User: The target is a polyketide cyclase from Actinomycetes. Its site combines an exposed strand edge with helices where small alanines lie among charged residues. How does a binder satisfy backbone, nonpolar surface and charge together?

Target sequence: MIEFPVVRAQSRVAPAFFHARWCDVATHPEWAPGMEYIRLDGPVRAGATGVMKTRDGVETPIRVSDLVPGAAFQDTVVLDGGELTVRHESHPDGTGSRLELHARIDGPRAAELYASMAGLDEVLAADLAGLIELVESEH

Starting minibinder: GELLYEKGGYRIFRYGNVIVELEYTNPKIHFDFLKELSGLDGPLSEKPFQFIFRILEFLEAKGYKPKEVEELRKEFKKRYKKFLKKNS

Advisor: This 88-residue binder pairs its third strand with the target's backbone at V6 and R8, while nearby side chains reach the target's helices. All structures and binding effects here are computed predictions, with no experimental measurement behind them. Each design is compared with the template, meaning the best design so far.

User: Does E21I, in the binder's third strand, favour binding or disfavour it?

Advisor: It is predicted to favour binding greatly, and this design becomes the template. Isoleucine keeps the backbone hydrogen bond to target R8 but gives up the salt bridge. Binder R54 no longer sits near the like charge of R8, and binder I29 meets target M1, I2 and E3 as binder T25 leaves E3. Reduced repulsion and isoleucine's preference for strands may both contribute.

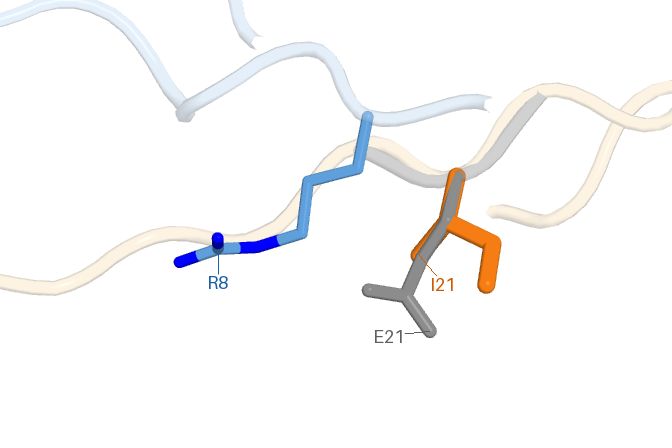
E21I beside target R8, with the old side chain gray, the new one orange and the target's residues blue. Throughout, dashed lines are the polar contacts of just the one model drawn; the text goes by what most predictions agree on, which may be fewer bonds.

User: Does E23I, further along that strand, improve recognition of the target?

Advisor: No, predicted recognition worsens sharply, so E23 stays. The backbone bond to target V6 survives, but the salt bridge with target R8 becomes a simple packing contact. Binder I29 also loses the target's first three residues, while binder T25 hydrogen-bonds to target E3. Which change matters is unclear.

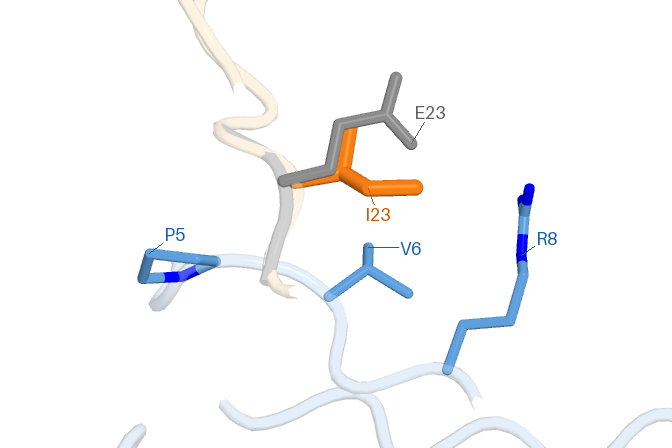
E23I with target P5, V6 and R8.

User: Is P48A, in the second helix, harmful or helpful to the complex?

Advisor: Neither; it is modelled as roughly neutral and is not kept. Proline has no steady contact in the template, and alanine only grazes target A115 and A118. Binder L40 gains a contact with target E112, to no evident benefit.

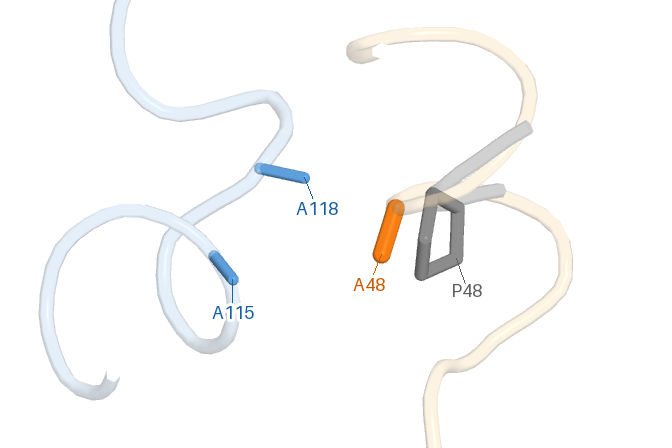
P48A with target A115 and A118.

User: Might the loop variant P43D bind more poorly?

Advisor: No; binding is expected to be similar, and the template stands. Neither residue holds a contact with the target, so the added charge has no partner there.

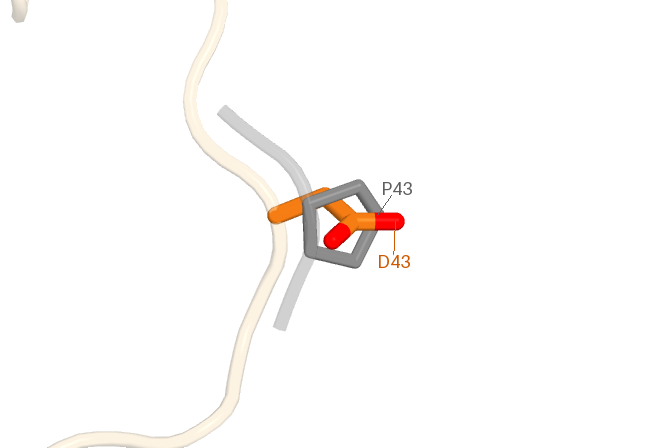
P43D, with no target residue near enough to draw.

User: How should V18Y, in the third strand, rank against the template?

Advisor: Level in predicted binding, so valine remains. Valine rests against target A129 and I132. Tyrosine keeps I132, leaves A129 and reaches target E133 and E136, hydrogen-bonding to the latter. Binder R54 also pairs with target E122. The polar gains may merely offset the lost nonpolar contact.

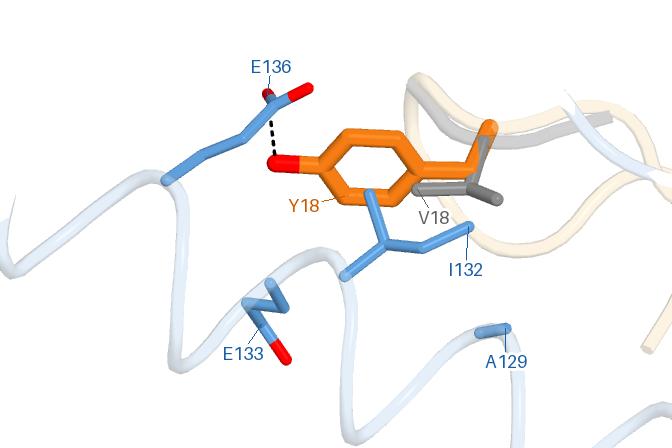
V18Y with target A129, I132, E133 and E136.

User: Is binding favoured or disfavoured by F33W, in the first helix?

Advisor: Neither, the predictions suggest, and F33 stays. Both rings lie against target I2, A111, Y114 and A115. Tryptophan adds a hydrogen bond to the A111 backbone, which may only replace one made with water.

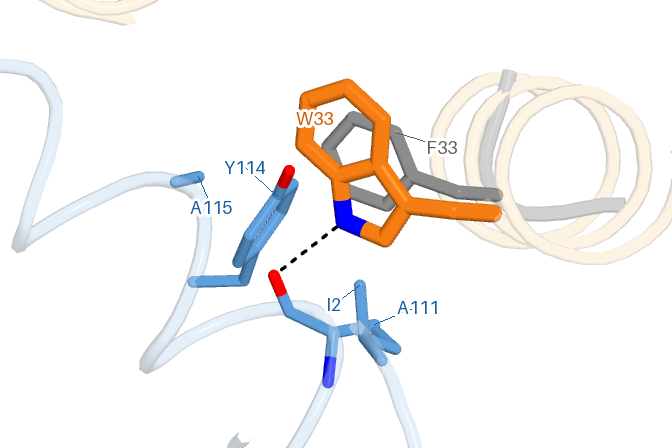
F33W with target I2, A111, Y114 and A115.

User: Does E23M, back in the pairing strand, confer better recognition?

Advisor: No, computed recognition is far worse, and the mutation is dropped. Methionine preserves the backbone bond to target V6 but loses the salt bridge to target R8 with nothing in its place. As with isoleucine, binder I29 releases the target's N-terminus and binder T25 engages target E3, suggesting an effect beyond one side chain.

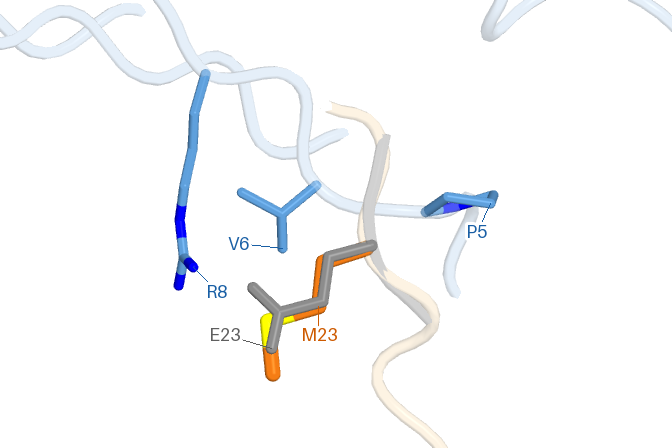
E23M with target P5, V6 and R8.

User: Does I29N, in the first helix, harm or help the complex?

Advisor: It is predicted to be about neutral, leaving the template unchanged. Isoleucine lies across target M1, I2 and E3. Asparagine still touches I2 and hydrogen-bonds to the backbone of M1 and E3, apparently an even trade.

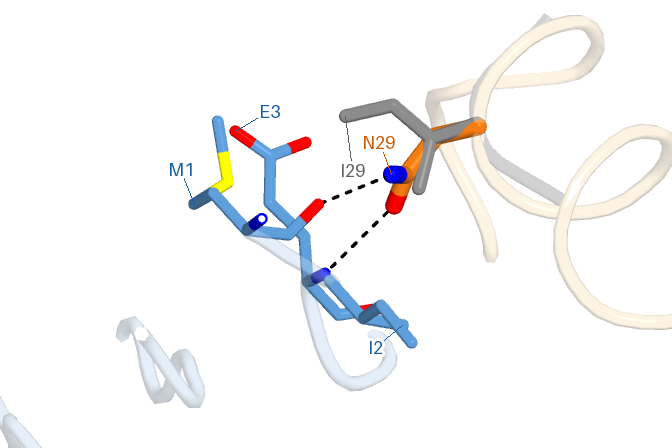
I29N with target M1, I2 and E3.

User: Would V20W, in the third strand, be expected to weaken binding?

Advisor: Yes, much poorer binding is expected, so V20 stays. Valine sits against target A125, whereas tryptophan meets target A9 and A129. Binder Y15, V18 and I29 lose their contacts with target A125, A129 and E3, respectively. The large ring probably crowds a close fit and displaces its neighbours.

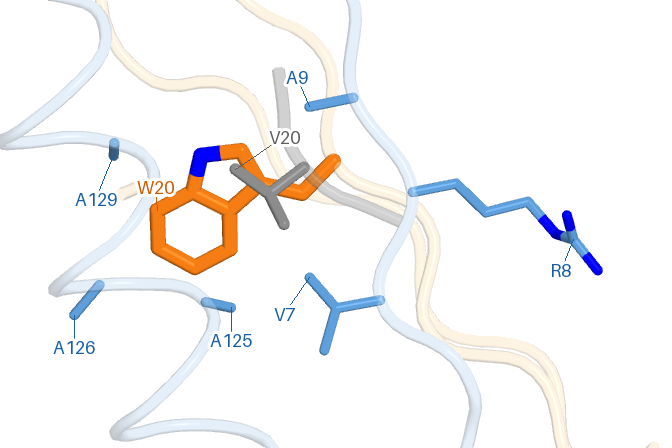
V20W with target V7, R8, A9, A125, A126 and A129.

User: Where does F13Y, in the second strand, rank?

Advisor: Alongside the template in modelled binding, and it is not carried forward. Either ring leans on target E122. Tyrosine's hydroxyl adds a hydrogen bond to that glutamate, but competition from water may leave little net gain.

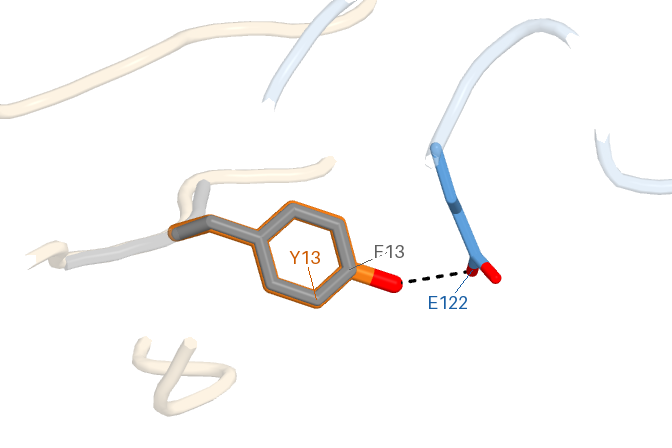
F13Y with target E122.

User: Does E23F, in the pairing strand, favour or disfavour binding?

Advisor: Neither, according to the predictions, so glutamate remains. Phenylalanine retains the backbone bond to target V6 and replaces the salt bridge with packing against target V6 and R8. Binder H30 now touches target E3 instead of bonding to its backbone. A charge at binder position 23 thus seems dispensable: a broad ring may compensate where isoleucine and methionine cannot.

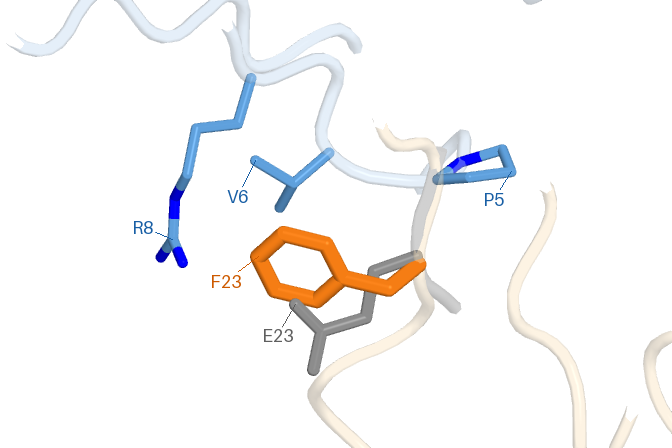
E23F with target P5, V6 and R8.

User: Is F51Y, in the second helix, helpful or harmful?

Advisor: Roughly neutral as computed, and the template holds. Phenylalanine covers target Y114, A115 and A118. Tyrosine shifts to target A118, G119 and D121, hydrogen-bonding to D121. Binder K47 and P48 both meet A118, and P48 also reaches A115, perhaps making up for the shift.

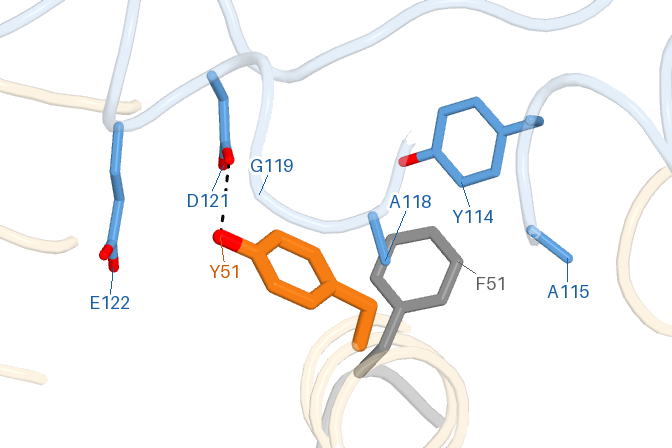
F51Y with target Y114, A115, A118, G119, D121 and E122.

User: Might L22S, in the third strand, bind less well?

Advisor: No; similar binding is predicted, and L22 is retained. Leucine's packing against target V7 and D121 gives way to a serine hydrogen bond with D121, while binder R11 settles against target E122. These gains may balance the lost bulk.

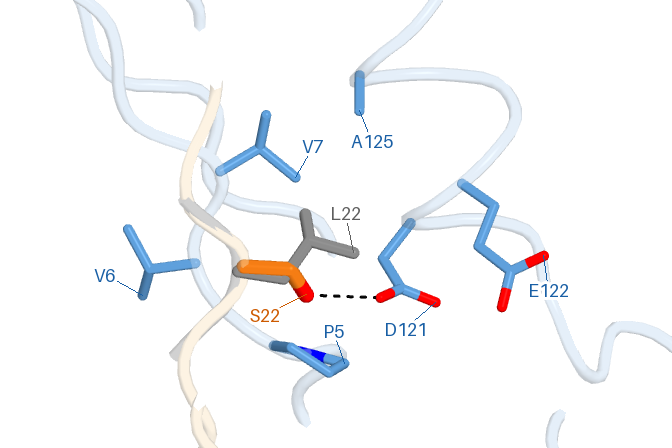
L22S with target P5, V6, V7, D121, E122 and A125.

User: How does I29G, in the first helix, compare with the template?

Advisor: It is level in predicted binding and is not adopted. Glycine loses the contacts with target M1, I2 and E3 at no apparent cost. Those contacts alone are therefore unlikely to explain the gain from E21I or the losses from E23I and E23M.

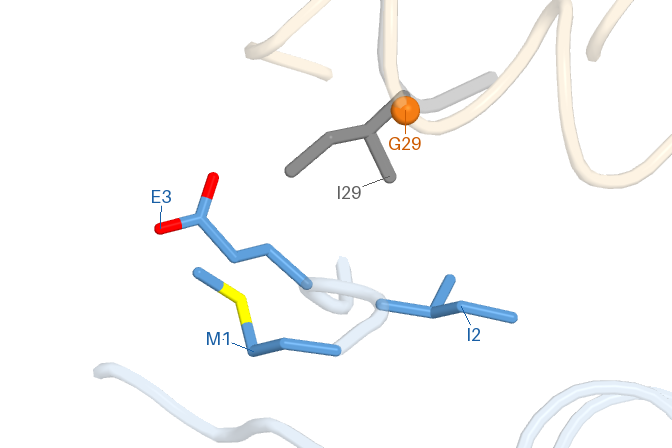
I29G with target M1, I2 and E3.

User: Does the neighbouring H30M work for binding or against it?

Advisor: Neither, as modelled, so histidine stays. It hydrogen-bonds to the backbone of target E3, and both bonds to and rests on target Y114. Methionine only brushes those residues and target I2. The contacts do not explain why this loss is tolerated.

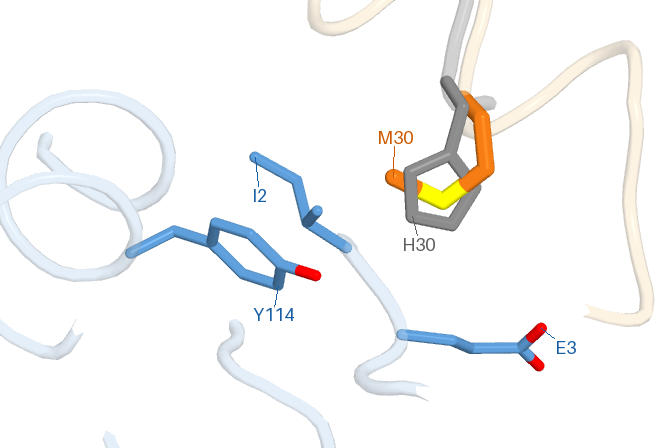
H30M with target I2, E3 and Y114.

User: Does F51P, in the second helix, improve recognition?

Advisor: No; predicted recognition is about the same, and the template is unchanged. Proline keeps target A118 but loses target Y114 and A115. Binder P48 picks up A115, which may partly compensate.

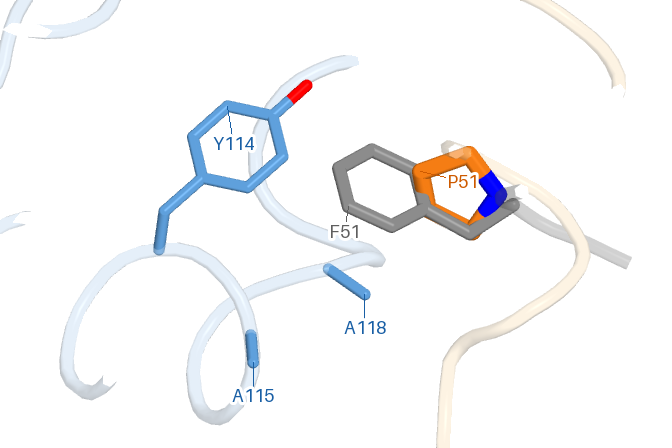
F51P with target Y114, A115 and A118.

User: Is F51M, at the same position, harmful or helpful?

Advisor: Helpful, the predictions say, and this design becomes the template. Methionine touches target Y114, A115 and A118, as phenylalanine does, and binder P48 gains A118. Unlike tyrosine and proline, it keeps the whole patch, and its flexible chain may fit there better than a rigid ring. The contacts alone do not settle the reason.

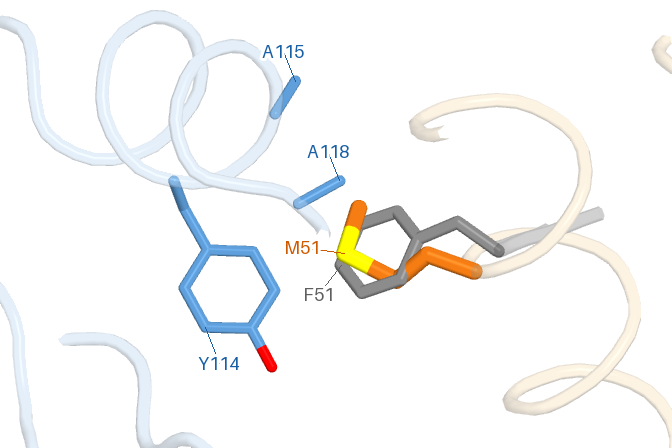
F51M with target Y114, A115 and A118.

User: Might E71K, in the third helix, give poorer binding?

Advisor: No; binding is expected to match the new template, which stays. Neither side chain makes steady contact with the target, so the charge reversal probably goes unfelt at the interface.

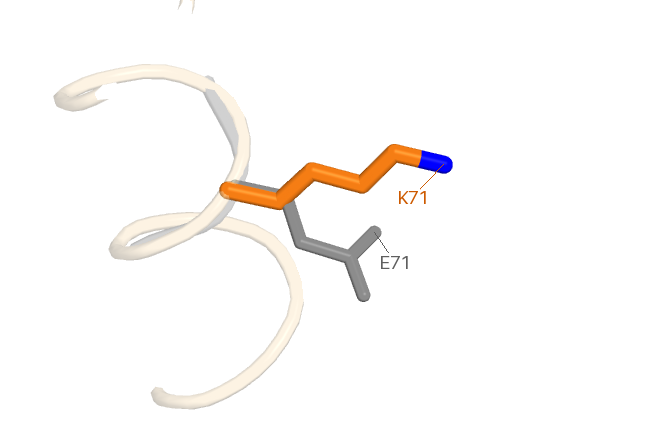
E71K, with no target residue near enough to draw.

User: How should Y24F, in the loop after the third strand, be ranked?

Advisor: Level with the template in computed binding, so it is not kept. Both rings rest on target P5, suggesting that the hydroxyl adds little. Binder K47 gains a contact with target A118 without evident effect.

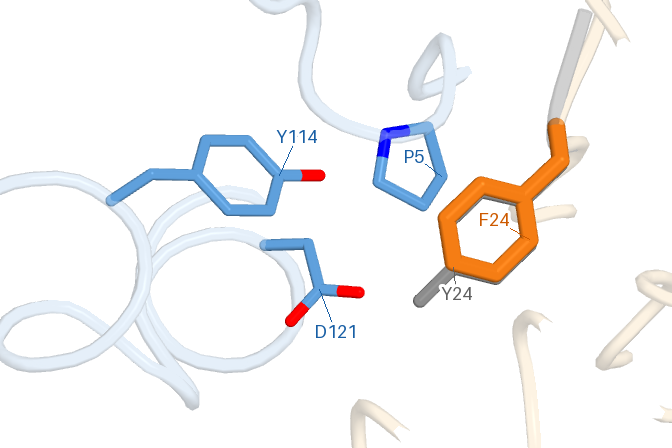
Y24F with target P5, Y114 and D121.

User: Which design is best overall?

Advisor: The E21I/F51M design, which is predicted to bind far better than the start and has a confidently modelled interface.

Its sequence: GELLYEKGGYRIFRYGNVIVILEYTNPKIHFDFLKELSGLDGPLSEKPFQMIFRILEFLEAKGYKPKEVEELRKEFKKRYKKFLKKNS

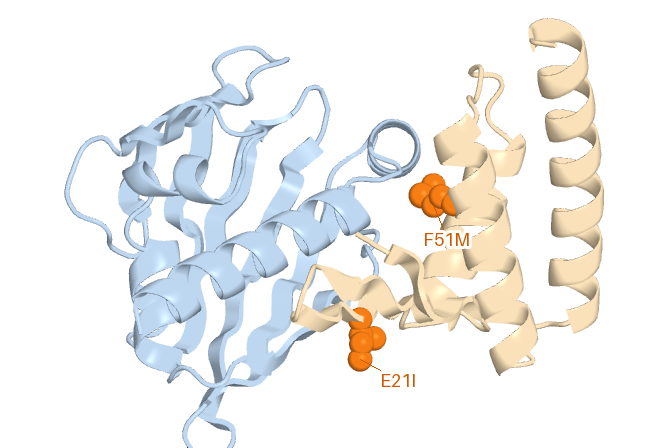
The whole final complex, with the target pale blue, the binder pale orange and the E21I/F51M side chains as orange spheres.

User: What does this target want from a binder?

Advisor: The predictions favour a strand whose positions 21 and 23 pair with the backbone of target R8 and V6. At binder position 21, isoleucine does much better than glutamate, despite the lost salt bridge. At 23, glutamate or phenylalanine serves, each engaging target R8 in its own way.

Against the helices, they favour nonpolar side chains of suitable size: a small valine at binder position 20 on target A125, and methionine at 51 across target Y114, A115 and A118. Binder Y15, V18 and F33 extend that cover. Binder R11 pairs with target D121 and E122, and binder R54 with E122, though neither arginine is tested by mutation.

The changes to avoid are tryptophan at binder position 20 and isoleucine or methionine at 23. New hydrogen bonds from positions 13, 18, 22, 29, 33 and 51 bring no predicted gain, so fit along the paired strand and over the alanine-rich surface appears to matter more than added polar contacts.